Client: The target is a bacterial addiction module antidote protein of the HigA family.

Target sequence: MATTHAVADAPPGEILLEEFMAPLGLSQNALGRALRVPPRRINEIVHGKRSITPDTALRLARYFGTSAQFWLNVQQNYDLAKSQRELDSVLADIVPHPDVAA

Starting nanobody: EVQLLESGGGLVQPGGSLRLSCAASGFTVNYSFLSWVRQAPGKGPEWVSGIIWLDGTTYYADSVQGRFTISRDNSKNTLYLQMNSLRAEDTAVYYCARSHLGLLGRAIRRGDFDSRGQGTLVTVSS

Structure prediction before any mutation:
Amino acid sequence: MATTHAVADAPPGEILLEEFMAPLGLSQNALGRALRVPPRRINEIVHGKRSITPDTALRLARYFGTSAQFWLNVQQNYDLAKSQRELDSVLADIVPHPDVAA
Amino acid sequence: EVQLLESGGGLVQPGGSLRLSCAASGFTVNYSFLSWVRQAPGKGPEWVSGIIWLDGTTYYADSVQGRFTISRDNSKNTLYLQMNSLRAEDTAVYYCARSHLGLLGRAIRRGDFDSRGQGTLVTVSS
Repeated sequence: MATTHAVADAPPGEILLEEFMAPLGLSQNALGRALRVPPRRINEIVHGKRSITPDTALRLARYFGTSAQFWLNVQQNYDLAKSQRELDSVLADIVPHPDVAA
Repeated sequence: EVQLLESGGGLVQPGGSLRLSCAASGFTVNYSFLSWVRQAPGKGPEWVSGIIWLDGTTYYADSVQGRFTISRDNSKNTLYLQMNSLRAEDTAVYYCARSHLGLLGRAIRRGDFDSRGQGTLVTVSS
């Protein structure tokens, strides 16, 4: 994938599916059992209907050998990029405080 | 397309130091596990060190722990390996390699990677 934009716009569920589950041949049911969570949680994360919380981040970190902070960073980067795009016109209307604009 | 270009190899005496570089391009490094893998003459590949690019988490083989330091520079998309206290058994071609994050365990145990560079030779000799 060649892109000139920030890497922070990848959805966390896409990262979980494509960088972890698919290369390892893990089903959502198998991952749910491994993490001790209902498979619906995994399904909703993969489909972008549920955010990665600290609880899930800790379970993913333990199982996959990453830090929990990795997962929280993936989620935060996505949320920030998405919100930036959705709030573009609103943010343009906010006038910076005079003291920080210097 | 993934491109990995290693540099910094050379001849060094035992106890010496050397820094390897790997310029990465053609992919988004943030969601990769990037590694150094070495192959001594007549031997199979041996994983040396790796890093999860996004958060900087590092991993080391026991044989190099405390002597080698992996790092990266986000602004240059460059991976580094600082090698100190070099020994004759460190002589090898050193490769920069990329794997999916979920496969980091296979990368560490088996040296499995989906991309690697052409390598840079390190010779540790008197």

Consultant: Every structure and every effect on binding described here is computed, not measured.

Client: Numbering each chain sequentially, what do the binder mutations Phe27Leu, Asp55Gly and His100Arg do in the first trial?

Consultant: The modelled interface deteriorates, so the starting design remains the running best. Asp55 in CDR2 and His100 in CDR3 originally hydrogen-bond to target Ser67 and Glu19, respectively. Replacing them may cost those bonds, but the variant has no reliable pose to show it.

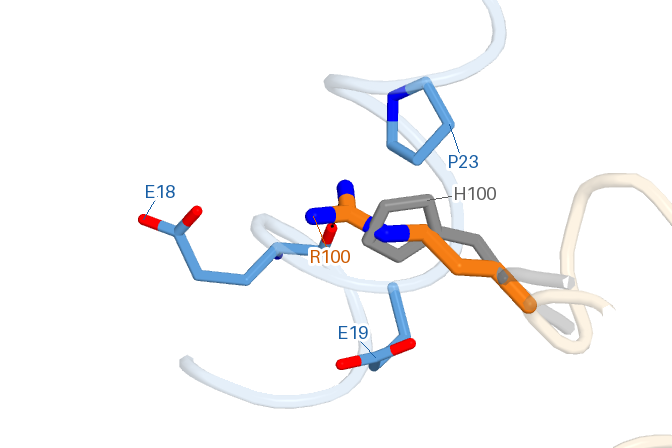
His100Arg near target Glu18, Glu19 and Pro23, with the old side chain gray, the new one orange and target residues blue. Each close-up shows one of several predicted models, with close polar atoms joined by dashes; the text counts only contacts that most of the models share.

Client: What about Asn30Pro in CDR1?

Consultant: Predicted affinity is higher, and this becomes the running best. Position 30 moves its packing from target Val7 to Ala8, while binder Tyr31 gains contact with Ala8 and hydrogen bonds to the target backbone at Asp9 and Ala10. Proline's rigidity may help position the neighbouring tyrosine.

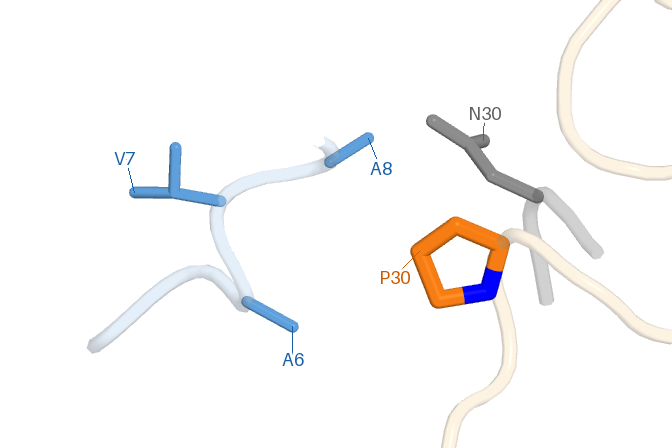
Asn30Pro beside target Ala6, Val7 and Ala8.

Client: And Tyr31Arg, next door?

Consultant: It is predicted to be deleterious. Arginine forms salt bridges with target Glu14 and Glu18 but gives up the hydrogen bonds to the backbone of Ala8, Asp9 and Ala10. Charge pairing apparently cannot repay that loss.

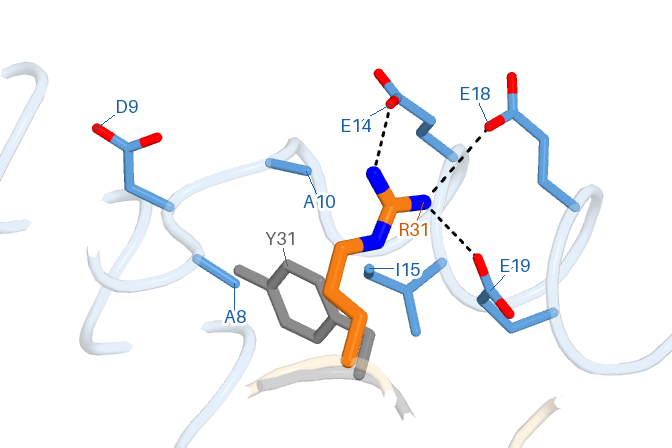
Tyr31Arg with target Ala8 to Ala10, Glu14 and Glu18.

Client: How does Tyr31Phe fare?

Consultant: Predicted affinity is lower, so tyrosine stays. The ring still rests against target Ala8, Ala10 and Ile15, but the hydrogen bonds vanish. Since phenylalanine lacks only the hydroxyl, that group appears to matter.

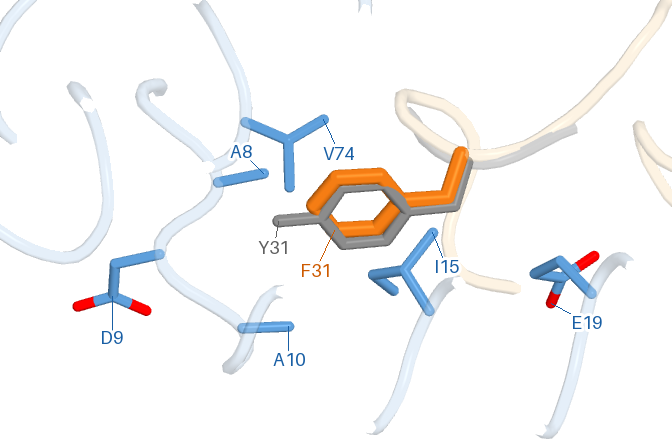
Tyr31Phe with target Ala8, Asp9, Ala10 and Ile15.

Client: What does Leu103Val do in CDR3?

Consultant: The design is less likely to bind, by the model. Valine still meets target Pro23 and Leu24, while binder Tyr59 loses its hydrogen bond to the backbone of target Gly65. The shorter side chain may fit less well, though the contacts leave the cause unclear.

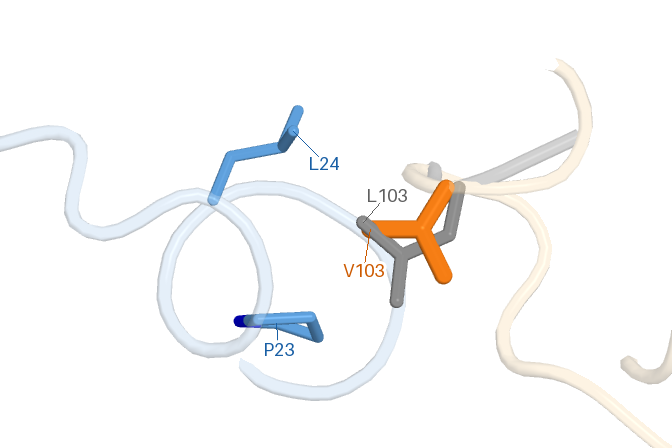
Leu103Val beside target Pro23 and Leu24.

Client: And Leu54Tyr, Arg98Gly and His100Phe together?

Consultant: The modelled interface deteriorates sharply, leaving no dependable pose. The mutations remove both Arg98's salt bridge and His100's hydrogen bond to target Glu19, and enlarge the residue lying against target Phe70. Any of these could contribute.

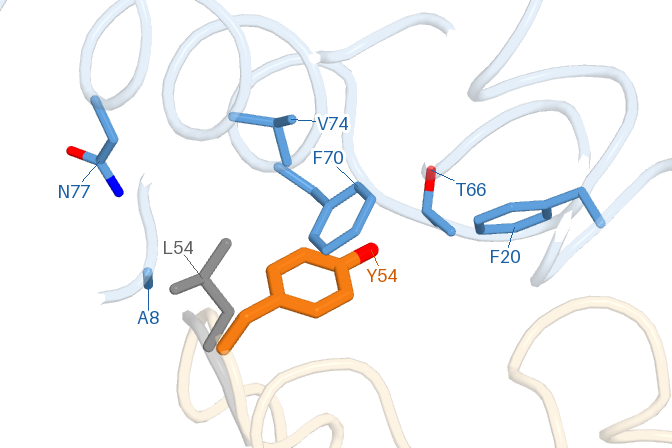
Leu54Tyr overlaid on the earlier pose, near target Phe70 and Val74.

Client: What happens with Tyr31Leu, Ile52Leu and Leu101Phe?

Consultant: Predicted affinity is far lower, and the binder's placement is uncertain. Leucine cannot supply Tyr31's hydroxyl. In the running best, Ile52 touches target Thr66 and Phe70, and Leu101 touches Phe20 and Phe70, so shape may matter there as well as hydrophobicity.

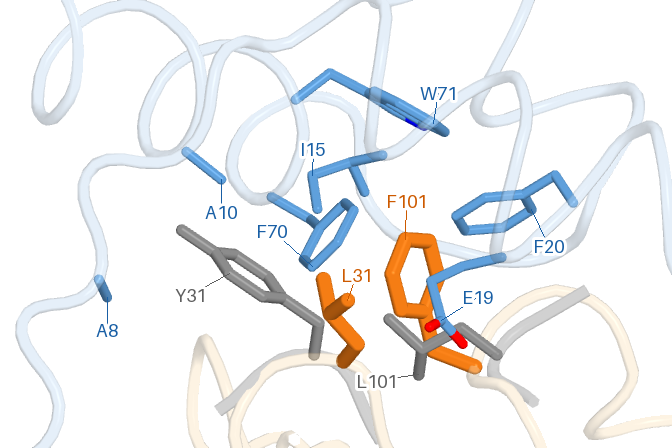
Tyr31Leu and Leu101Phe overlaid on the earlier pose, near target Ile15, Phe20 and Phe70.

Client: How about Tyr59Trp, Gly102Val and Arg106Asp?

Consultant: The combination is predicted to be deleterious. Position 59 loses its bond to target Gly65, and position 102 trades a backbone hydrogen bond with target Glu19 for packing against Phe20 and Leu24. Arg106's faint contact disappears too. The pose shifts, drawing binder Tyr31 away from target Ala8 to Ala10 and toward Phe70 and Val74. The new contacts seem not to compensate.

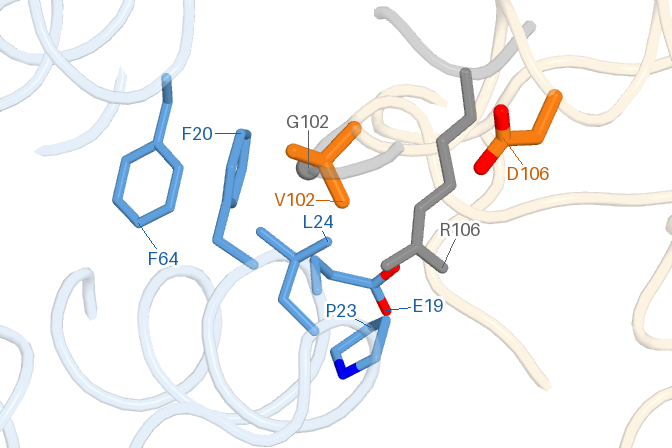
Gly102Val and Arg106Asp with target Glu19, Phe20, Pro23 and Leu24.

Client: What of Tyr31Asp, Gly102Glu and Leu104Trp?

Consultant: By the model, this variant is much less likely to bind, and no trustworthy pose emerges. Tyr31's ring is gone, and two negative charges arrive near target Glu19 and its acidic neighbours. Repulsion is plausible, though the trial doesn't isolate it.

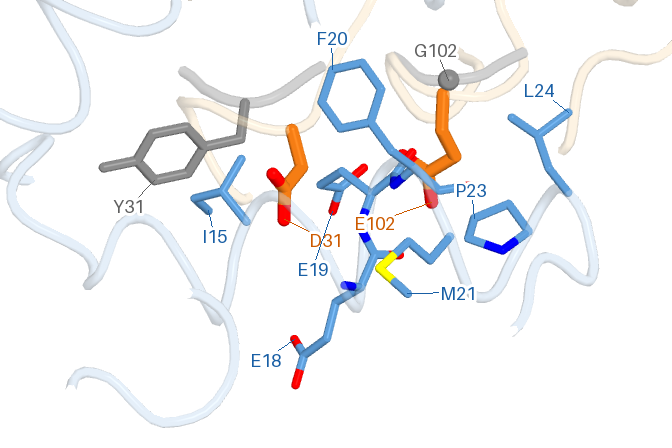
Tyr31Asp and Gly102Glu overlaid on the earlier pose, near target Ile15, Glu18 and Glu19.

Client: And His100Thr alone?

Consultant: It is predicted to be strongly deleterious, with no settled pose. Histidine hydrogen-bonds to target Glu19 and lies against Glu19 and Pro23. The short, branched threonine may suit that surface or the loop's shape poorly.

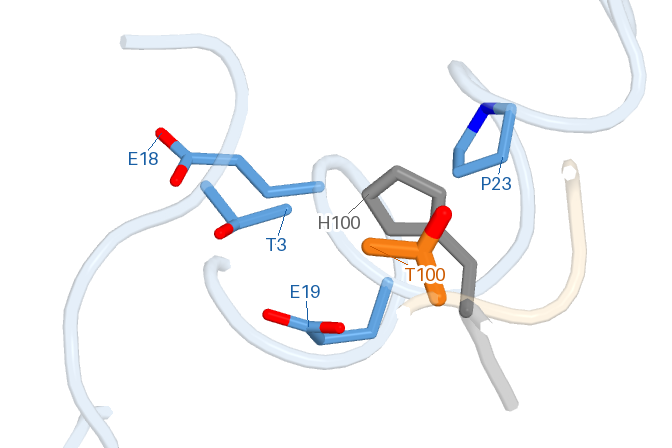
His100Thr near target Glu18, Glu19 and Pro23.

Client: What do His100Pro and Leu101Pro do?

Consultant: The modelled interface improves, and both join Pro30 in the running best. Pro100 keeps the packing against target Glu19 and Pro23, so histidine's hydrogen bond is dispensable here. Pro101 retains target Phe20 and exchanges Phe70 for Glu19. Binder Tyr31 and Leu54 gain contacts with target Val74 and Asn73, respectively. The prolines may hold CDR3 in a suitable shape, though neither can be credited alone.

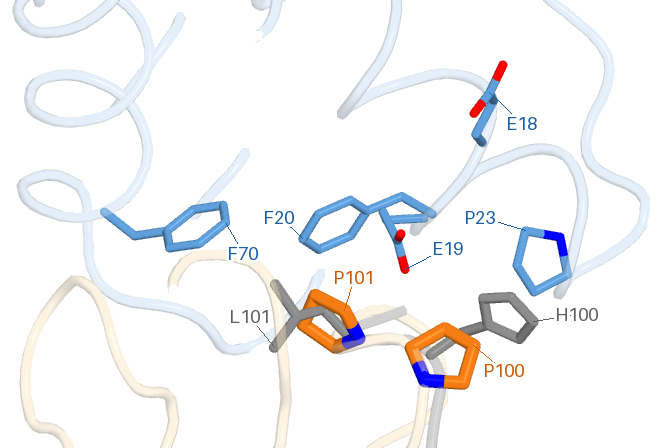
His100Pro and Leu101Pro with target Glu19, Phe20, Pro23 and Phe70.

Client: Further along CDR3, what about Leu104Phe, Gly105Arg and Ile108Met?

Consultant: They are predicted to be beneficial, and all three are carried forward. Phe104 settles against target Gly65, which leucine only grazes; glycine's exposed backbone may suit a flat ring. Arg105 brushes target Phe64 and Gly65, and Met108 makes no lasting contact. The gain belongs to the set, and comes despite binder Ile52 losing target Thr66 and binder Tyr59 losing its bond to Gly65.

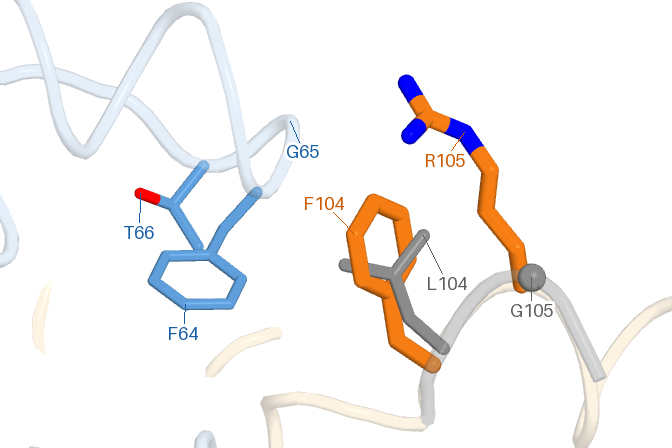
Leu104Phe and Gly105Arg beside target Phe64, Gly65 and Thr66.

Client: How do Tyr31Glu and Arg106Thr fare?

Consultant: Predicted affinity is much lower, and the binder cannot be placed confidently. Arg106 only skims target Pro23 and Leu24, whereas Tyr31 bonds to the target backbone and contacts Ile15 and Val74. Losing the tyrosine is therefore the likelier cause.

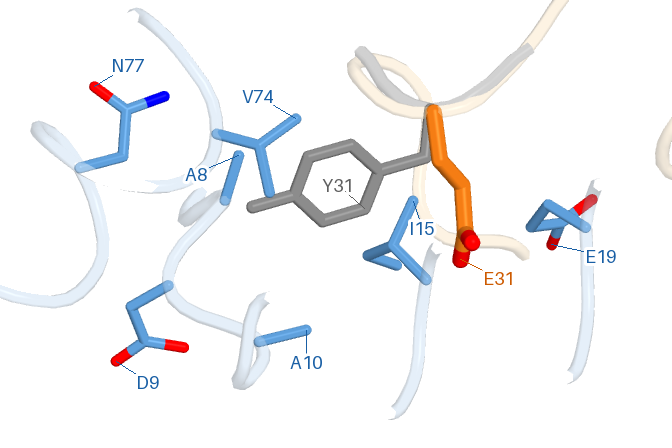
Tyr31Glu overlaid on the earlier pose, near target Ala8, Ala10, Ile15 and Val74.

Client: And Val29Leu with Asp55Trp?

Consultant: The modelled interface deteriorates. Position 29 makes no steady contact either way. Asp55 hydrogen-bonds to target Ser67 and touches Phe70, whereas tryptophan, in a different pose, bonds to the backbone of target Glu19 and lies among Phe20, Pro23, Leu24 and Phe64. It may compete with CDR3 for that hydrophobic patch.

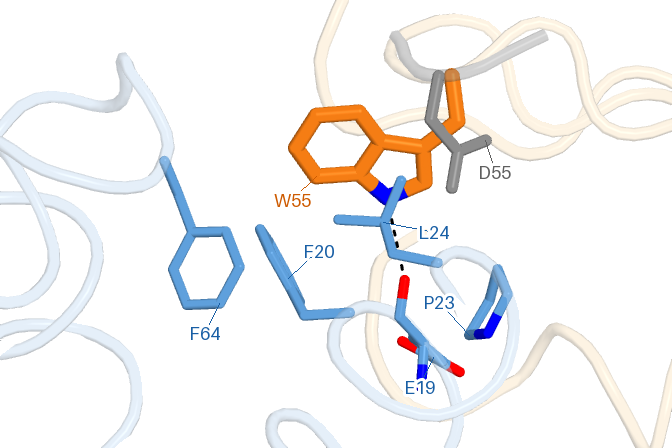
Asp55Trp near target Glu19, Phe20, Pro23, Leu24 and Phe64, with the old binder overlaid on the variant's pose.

Client: What comes of Val29Gln, Tyr31Ile and Ile52Tyr?

Consultant: The model makes binding far less likely and offers no convincing pose. Isoleucine lacks Tyr31's hydroxyl, and tyrosine at 52 could crowd target Phe70, but the effects cannot be separated.

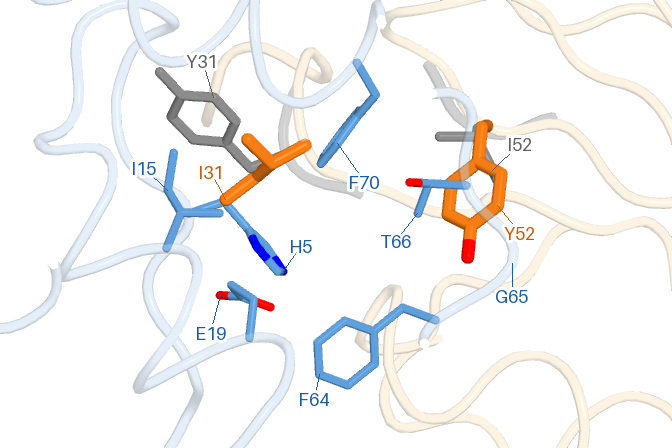
Tyr31Ile and Ile52Tyr with target Ile15, Thr66 and Phe70.

Client: What about Pro101Val and Phe104Arg?

Consultant: The pair is predicted to be deleterious. Val101 keeps target Phe20 but loses Glu19, and Arg104 replaces ring packing with hydrogen bonds to the backbone of target Phe64 and Gly65. Those bonds apparently do not offset the lost packing or rigidity.

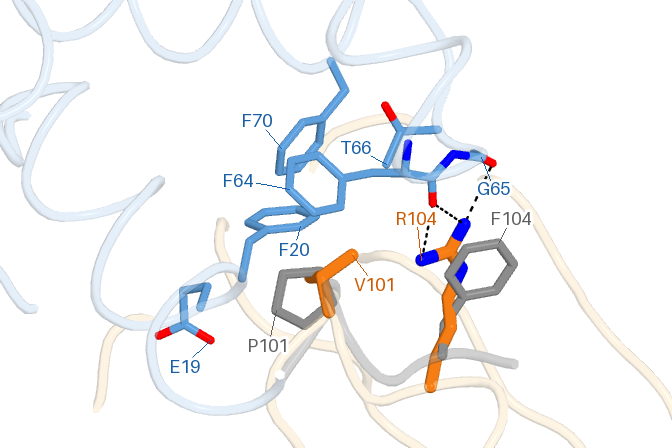
Pro101Val and Phe104Arg with target Glu19, Phe20, Phe64 and Gly65.

Client: And Pro30Asn, Leu54Asn and Arg106Ala?

Consultant: Predicted affinity is lower. Binder positions 30 and 31 both stop packing against target Ala8, consistent with proline organizing CDR1. Asn54 adds a hydrogen bond to target Asn73 but loses Val74, and Ala106 has no stable contact.

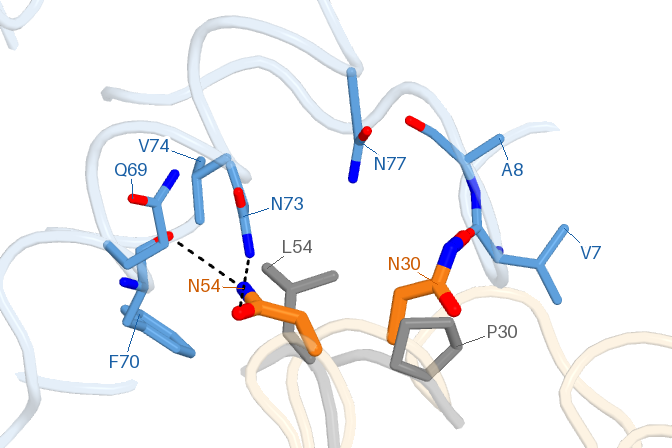
Leu54Asn and Pro30Asn with target Val7, Ala8, Phe70, Asn73 and Val74.

Client: What do Ile52Met, Pro101Trp and Phe104Ala do?

Consultant: The modelled interface deteriorates greatly, with no reliable pose, so the running best stands. There, Ile52 lies against target Phe70, Pro101 against target Glu19 and Phe20, and Phe104 against target Gly65. Tryptophan may be too bulky for proline's place, methionine is more flexible than isoleucine, and alanine offers no ring, but the trial cannot tell which matters most.

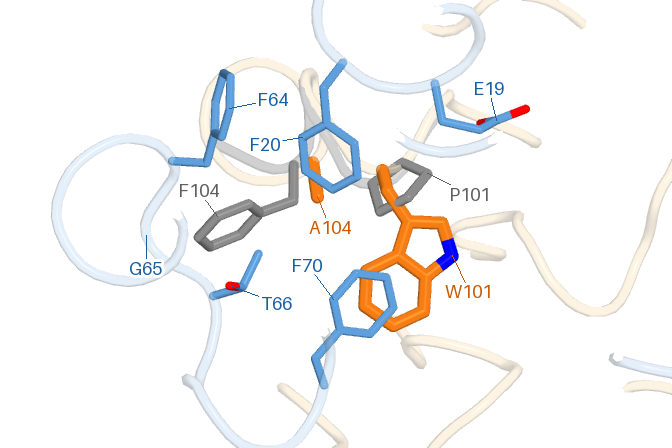
Pro101Trp and Phe104Ala with target Glu19, Phe20, Gly65 and Phe70.

Client: Which design is best overall?

Consultant: The one carrying Asn30Pro, His100Pro, Leu101Pro, Leu104Phe, Gly105Arg and Ile108Met. Its interface is confidently modelled, and its predicted affinity is far higher than the starting design's.

Final sequence: EVQLLESGGGLVQPGGSLRLSCAASGFTVPYSFLSWVRQAPGKGPEWVSGIIWLDGTTYYADSVQGRFTISRDNSKNTLYLQMNSLRAEDTAVYYCARSPPGLFRRAMRRGDFDSRGQGTLVTVSS

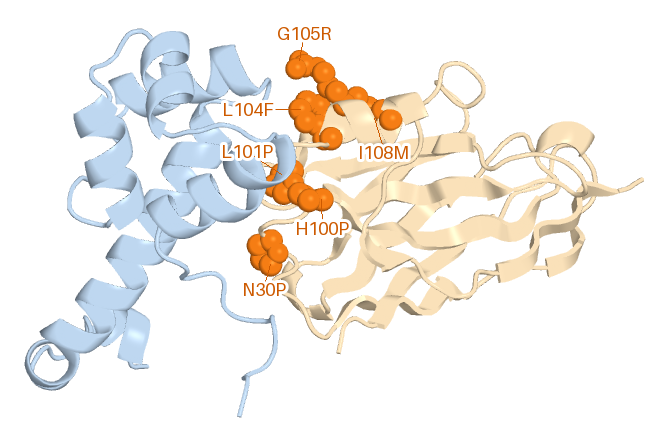
The whole final complex, with the target pale blue, the binder pale orange and side chains that differ from the start as orange spheres.

Client: So what does this target want from a binder?

Consultant: In CDR1, the predictions favor Pro30 beside Tyr31, whose ring meets target Ile15 and Val74 while its hydroxyl bonds to the backbone at Ala8 and Ala10. In CDR2, they favor aliphatic Ile52 and Leu54 around target Phe70, with Asp55 bonding to target Ser67.

In CDR3, they favor engaging target Glu19 through Arg98's charge and Gly102's backbone. Pro100, Pro101 and Leu103 cover the target's Glu19, Phe20, Pro23 and Leu24 surface, and Phe104 rests on target Gly65.

They disfavor replacing Tyr31, threonine at 100 and valine at 103. With less certainty, since those mutations come in groups, they also disfavor acidic residues near target Glu19 and bulky aromatics at binder positions 52, 54, 55 and 101. New salt bridges or hydrogen bonds generally do not help the modelled interface when established contacts are given up for them.